# Minibinder substitutions against a response regulatory domain-containing protein

The target is a response regulatory domain-containing protein from Bacteria candidate phyla.

Target sequence: MPTILIADDEPNIVELVRVTLEDERILIVEALDGETALALAETHRPDLVLLDVHLPDVSGLEVCAQLRRDARFASMRIVMLTAAAQDDDVVRGLAAGADHYLTKPFSPVRLLGLIETLLPHSVVWQRG

Starting binder sequence: PDEDEKIFERVYELVYYFLNGGEFDSGDLKEIIIAARSRFGDVRYRRKLQKWLDLVEEYSKSQ

Here is the predicted structure of the unmutated complex.
């Protein structure tokens, strides 16, 4: 079953993203910090990670780099979430191995479409 | 279509800021979501709007 990890330190935002993405064909796991995100990545092997740049214990950029250095996660898709689309954060995220970057509050239509593109057999947003 | 997506995105933003500590009245936000939901014939939008309404209602009760 396709699995999405949501890593963000704001519980209400994690819940909003979760209910927006909910589909019977996907599993969603949630982390409120980087340590938990890394542990869940190891146990669940998510196909996609939505990763906040700012986590309370460690930078999301560091989490992204660590995931990319681990060969077990070579096919994992990583989408960085940020409060602002600053050139430095975007450049650092791409250098750390992120596949995409979204600024908060990100478009739900774009997010659902991206999930459908990255996980083509899990979400059928555009087909209705 | 484009206008429908803009409305959908705007409602999401309002819910986002409300849940992130915004000072928006929960009753007003619920009315906005309900109005948006009634505008959409497309079940995909209506289902997500319903989920957002439920979340706002739950959050309001826990405050």
């Amino acid at each position: 079953m396709p699995t999405i990890l949501i890593a963000d330190d704001e519980p209400n935002i994690v819940e909003l993203v979760r209910v927006t993405l909910e589909d019977e064909r996907i599993l969603i796991v949630e982390a409120l910090d980087g340590e938990t995100a890394l542990a869940l990545a190891e146990t669940h092997r998510p196909d996609l990670v939505l990763l906040d740049v700012h986590l309370p214990d460690v930078s999301g950029l560091e989490v992204c780099a660590q995931l990319r250095r681990d060969a077990r996660f070579a096919s994992m898709r990583i989408v960085m979430l940020t409060a602002a689309a600053q050139d430095d954060d975007v450049v650092r995220g791409l250098a750390a191995g992120a596949d995409h970057y979204l600024t908060k509050p990100f478009s739900p239509v774009r997010l659902l479409g991206l999930i459908e593109t990255l996980l083509p057999h899990s979400v059928v947003w555009q087909r209705g | 279509p484009d206008e429908d997506e803009k409305i959908f995105e705007r409602v999401y933003e309002l819910v986002y800021y409300f849940l992130n500590g915004g000072e928006f009245d929960s009753g007003d936000l619920k009315e906005i979501i309900i109005a948006a939901r009634s505008r959409f014939g497309d079940v995909r939008y209506r289902r997500k709007l319903q989920k957002w309404l439920d979340l706002v209602e739950e959050y309001s009760k826990s405050q």

All structures and outcomes here are computed predictions, not measurements, and real binding may differ.

## Helix 1 and the contacts around target P108 and W125

Should Y12->F be adopted in binder helix 1, the target is predicted to be held more tightly. Both rings rest against target L16, F106 and P108, so the contacts alone do not explain the gain. This nonpolar patch may prefer a ring without a hydroxyl, which is costly to bury. The variant becomes the running best.

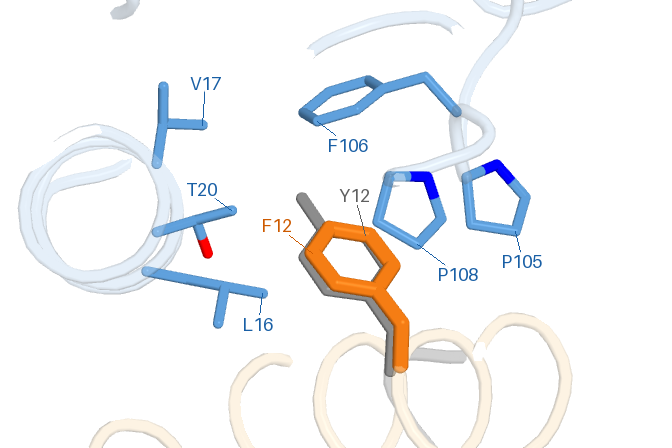
Y12->F, with the old side chain in gray, the new one in orange and target residues, including L16, F106 and P108, in blue. Only one of the repeated predictions is pictured each time, with dashes for its possible hydrogen bonds; some don't hold up in repeat predictions, and the text doesn't count them.

Predicted binding by the F12->E variant falls far below that of the running best. Where phenylalanine covers target L16, F106 and P108, glutamate leaves the binder without a reliable placement, probably because a charge is poorly accommodated on this hydrophobic surface. The binder keeps F12.

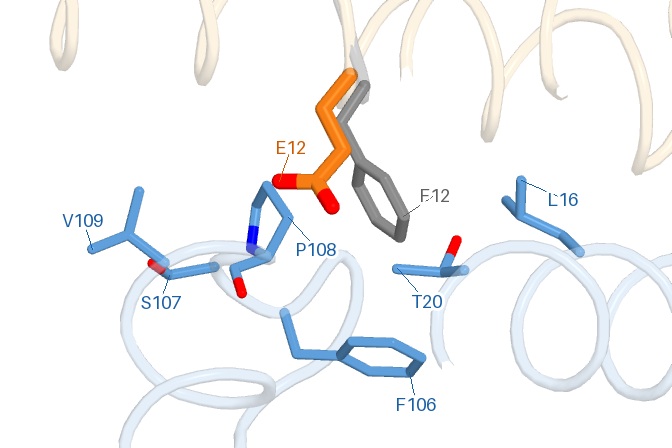
F12->E, laid onto the earlier design's pose beside target L16, F106 and P108.

The variant combining F8->L in helix 1 with R44->K in helix 3 shows reduced binding in the prediction. Binder F8 lies against target P108, V109 and W125, whereas leucine only grazes P108 and V109. Binder R44 lies along target W125 to R127 and hydrogen-bonds to the Q126 backbone, whereas lysine finds no lasting partner. Either loss could be responsible, and neither substitution is kept.

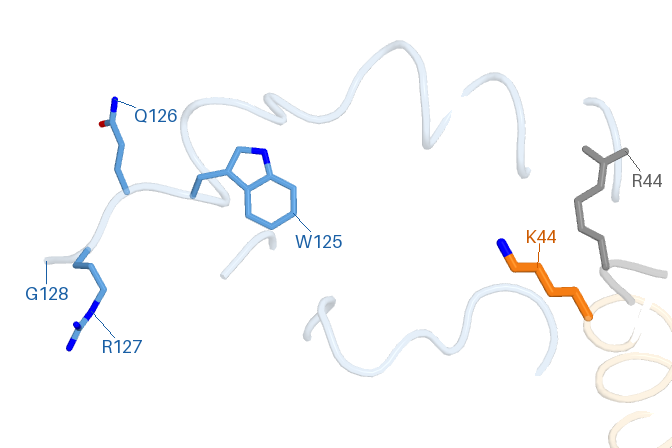
R44->K near target W125, Q126 and R127.

With E9->P in helix 1, the target is expected to be held more weakly. Binder E9 hydrogen-bonds to target S107 and touches P108 and V109. Proline retains only P108, and binder E5 also loses target V109. The missing hydrogen bond is a likely cause, and proline may strain the helix as well. The variant is discarded.

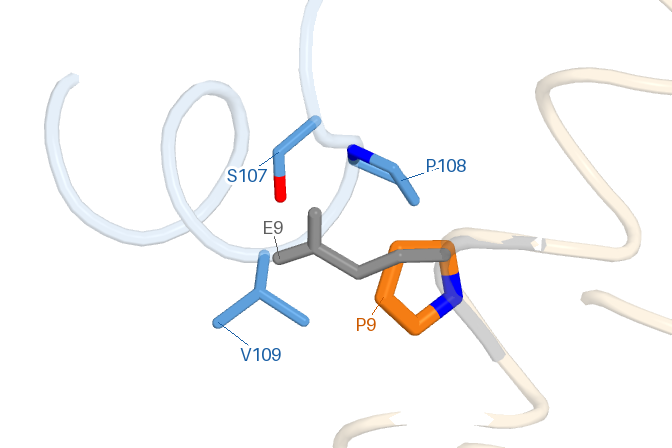
E9->P beside target S107, P108 and V109.

## The face along target N12 to E22

Modelled binding by the K51->H variant trails that of the running best. In binder helix 3, K51 touches target V19 and forms a salt bridge with E22. Histidine stays on V19 and hydrogen-bonds to its backbone, but lacks the bridge. These contacts do not settle the cause, though a rigid polar ring may fit poorly here. Histidine is not adopted.

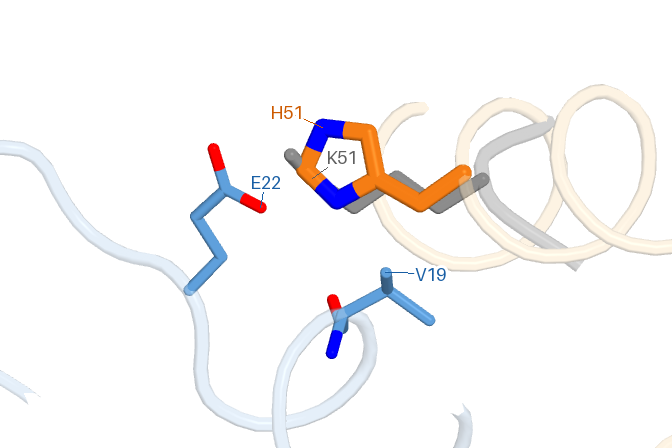
K51->H beside target V19 and E22.

The L19->I variant, altered in binder helix 1, shows essentially unchanged predicted binding. Both isomers touch target L16 and keep a backbone hydrogen bond to target N12. Isoleucine adds packing against N12, but binder Y16 and Y17 lose target K104 and P105, respectively, and binder E58 nears the like-charged target E15. These shifts may cancel out, and leucine stays.

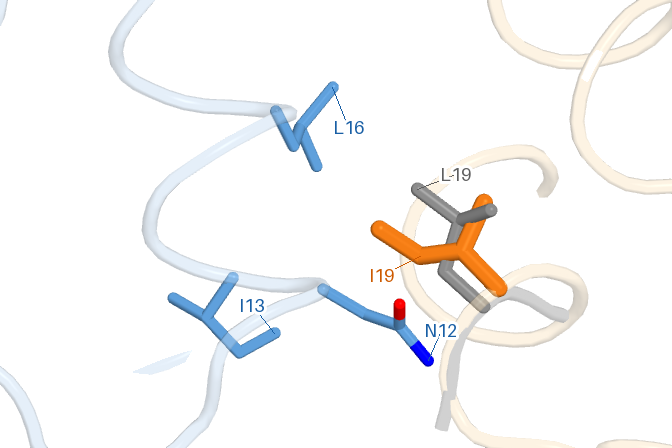
L19->I beside target N12, I13 and L16.

Should Y16->K in helix 1 and Y59->T in helix 3 be adopted together, a far weaker hold on the target is predicted. Binder Y16 spans target I13, L16, K104 and P105, and binder Y59 meets target N12. Without these rings, the model cannot place the binder with confidence. Lost aromatic packing is a plausible cause, although the two effects cannot be separated. Both tyrosines remain.

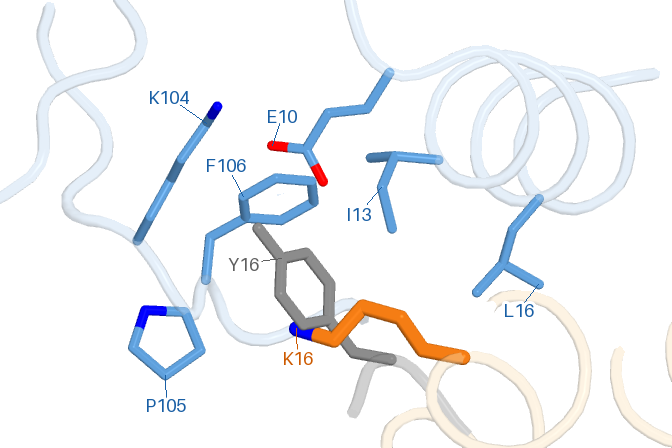
Y16->K among target I13, L16, K104 and P105.

Computed binding by the K48->G variant is weaker than that of the running best. From helix 3, binder K48 hydrogen-bonds to the target backbone at T20 and V124 and lies against T20, L112 and W125. Glycine has no side chain to do this, and may also loosen the helix. Nearby, binder K51 trades its usual contacts for a hydrogen bond to the target E22 backbone. K48 is retained.

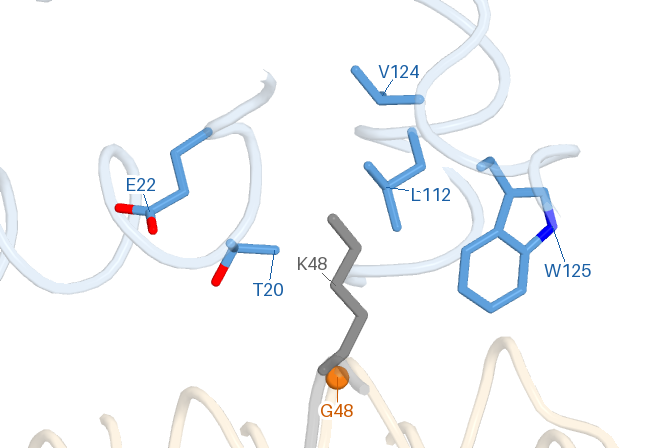
K48->G near target T20, L112, V124 and W125.

## The target loops at P105, E22 and W125 to R127

The Y17->M variant is predicted to bind about as well as the running best. Y17, in binder helix 1, touches target P105, while methionine makes no persistent contact. This suggests that the ring contributes little despite reaching the target. The substitution is not carried forward.

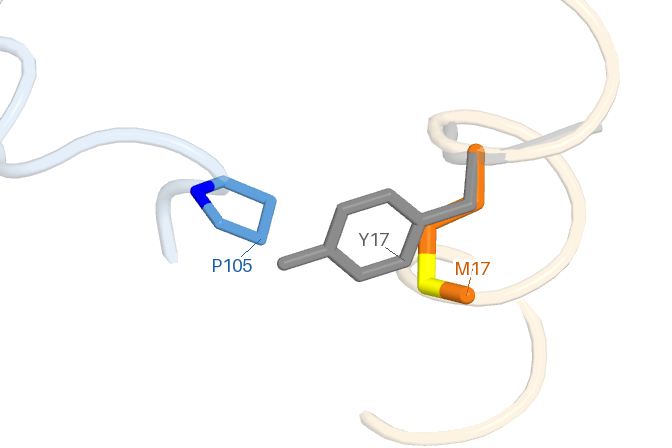
Y17->M near target P105.

With R44->E, the binder is expected to hold the target more weakly. Glutamate keeps the contact with target W125 but gives up Q126 and R127, including the backbone hydrogen bond. Its negative charge may be unwelcome beside the backbone carbonyls of this terminal segment. Arginine stays.

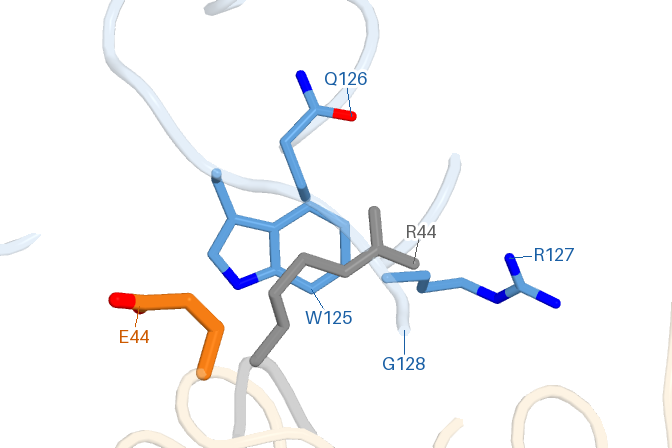
R44->E beside target W125, Q126 and R127.

Predicted binding by the variant carrying R47->K and K51->Q, both in helix 3, lags behind that of the running best. Binder R47 only brushes target Q126, and lysine has no stable contact. Glutamine at position 51 skims target V19 and E22, without the earlier packing or salt bridge. Looser contact with V19 may contribute, but neither substitution is tested alone, and both are dropped.

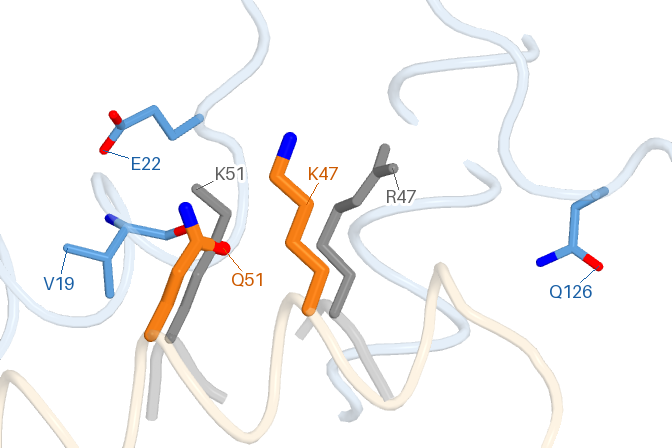
K51->Q and R47->K with target V19, E22 and Q126.

The Y16->N variant shows greatly reduced binding in the model. Asparagine still reaches target L16, but not I13, K104 or P105, and binder Y17 and Y59 lose their contacts too. The large ring appears to bridge the target helix and the neighboring loop, a gap that a short polar side chain cannot span. Y16 is kept.

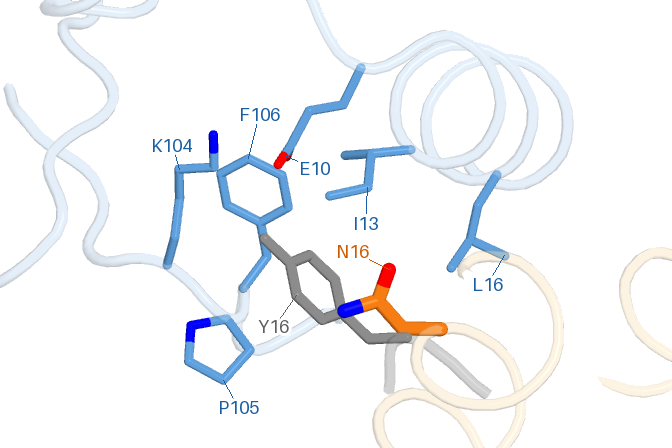
Y16->N among target I13, L16, K104 and P105.

Should F8->M and E13->D both be adopted in helix 1, the target is predicted to be held far more weakly. In the running best, F8 meets target P108, V109 and W125, and E13 meets target P105. The variant has no dependable bound arrangement, so the loss cannot be traced to either the missing ring or the shorter acid. Neither is retained.

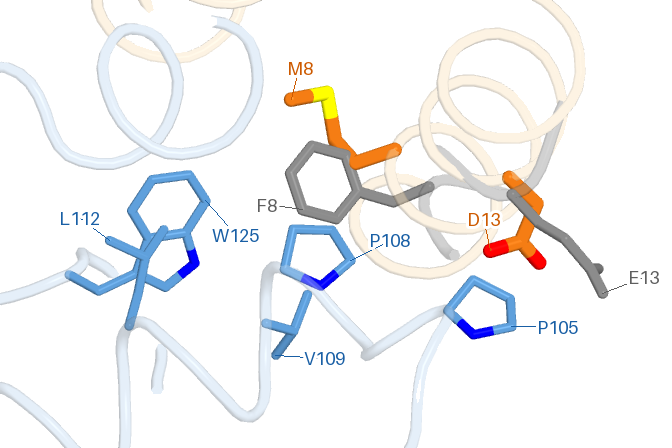
F8->M and E13->D near target P105, P108, V109 and W125.

## The contacts at target V19, S107 and Q126

Modelled binding by the K51->A variant surpasses that of the running best. Alanine keeps the contact with target V19 and gives up the salt bridge to E22, which therefore seems dispensable. A small, helix-favoring side chain may sit against V19 at less cost than flexible lysine or bulkier histidine. The variant, which also carries F12, becomes the running best.

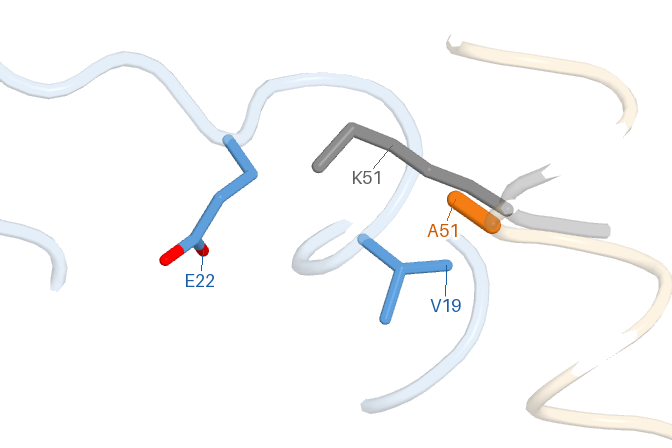
K51->A beside target V19 and E22.

The variant pairing E9->D with N20->S in helix 1 shows improved predicted binding. Aspartate preserves the hydrogen bond to target S107 and the packing from S107 to V109, and adds a hydrogen bond to the V109 backbone. Binder position 20 only grazes target E10 and I13 in either form. Elsewhere, binder L55 gains target V19 and binder Y17 loses target P105. The shorter acid may fit the start of the target helix more closely, but its effect is not isolated. Both substitutions enter the running best.

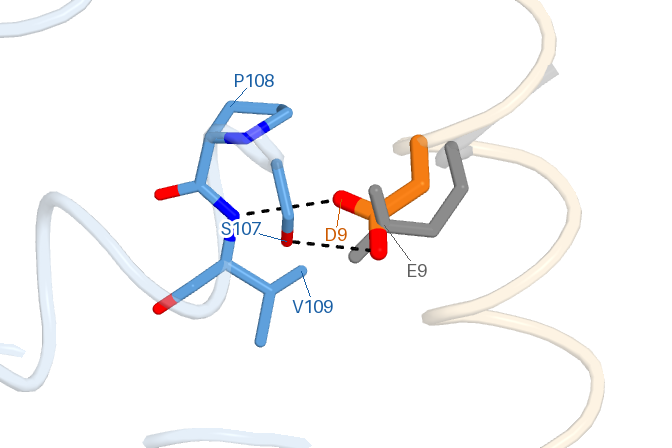
E9->D beside target S107, P108 and V109.

With D9->M, a far weaker hold on the target is expected. Methionine touches only target P108 and forms neither of aspartate's hydrogen bonds to S107 and the V109 backbone. As with proline, the result suggests that nonpolar contact cannot replace a good hydrogen-bond acceptor here. D9 stays.

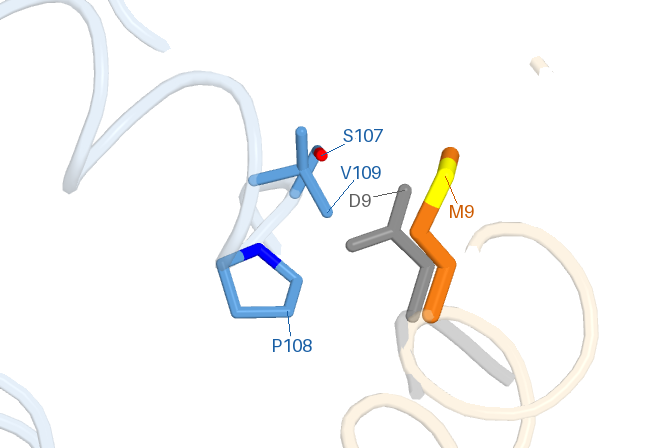
D9->M beside target S107, P108 and V109.

Computed binding by the variant with D9->T and A51->W trails that of the running best. Threonine touches target S107 and P108 but loses the hydrogen bonds, while tryptophan extends alanine's contact from target V19 to E22. The lost bonds fit the other results at position 9, although bulk at position 51 could also matter. Both substitutions are set aside.

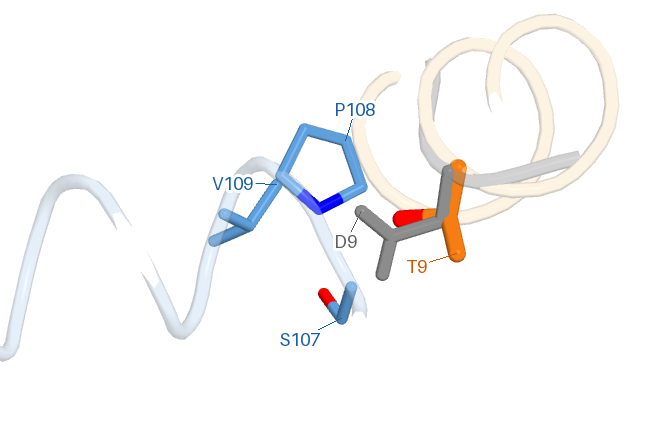
D9->T beside target S107, P108 and V109.

The R44->Q variant shows about the same predicted binding as the running best. In this background, binder R44 rests only on target W125. Glutamine instead brushes Q126, and binder K48 loses its packing against target T20. A positive charge at position 44 thus seems unnecessary here, but the running best is unchanged.

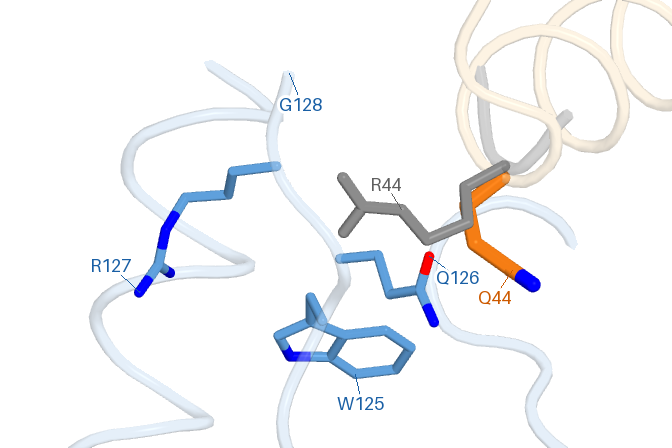
R44->Q near target W125, Q126 and R127.

## The whole interface

The best design overall carries E9->D, Y12->F, N20->S and K51->A. It is predicted to bind far better than the starting design, and its interface is modelled with confidence.

Final binder sequence: PDEDEKIFDRVFELVYYFLSGGEFDSGDLKEIIIAARSRFGDVRYRRKLQAWLDLVEEYSKSQ

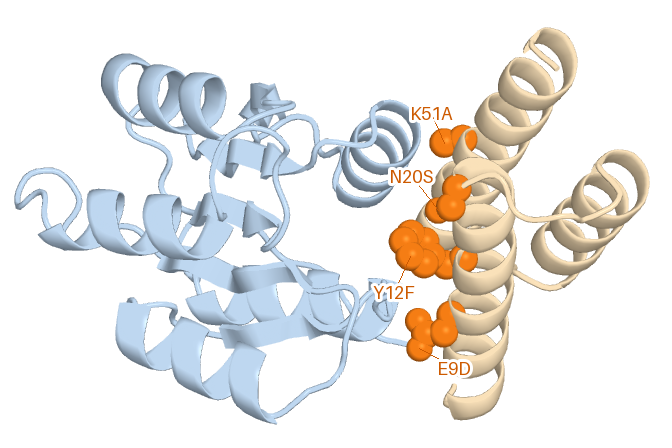
The final complex, with the target in pale blue, the binder in pale orange and the side chains that differ from the start as orange spheres.

On binder helix 1, the predictions favor phenylalanine at position 12, against target L16, F106 and P108, and a large ring at position 16, bridging target I13 and L16 to K104 and P105. At position 9, they favor an acid that hydrogen-bonds to target S107, with aspartate also reaching the V109 backbone. Binder F8 seems worth keeping, although it is replaced only in paired substitutions.

On helix 3, they favor lysine at position 48, reaching the target backbone at T20, and alanine at position 51, against target V19. Position 44 accepts arginine or glutamine. Binder W52 and L55 also line the target helix, but are untested.

The predictions disfavor a negative charge at binder positions 12 and 44, proline or methionine at 9, a short polar residue at 16, glycine at 48 and histidine at 51.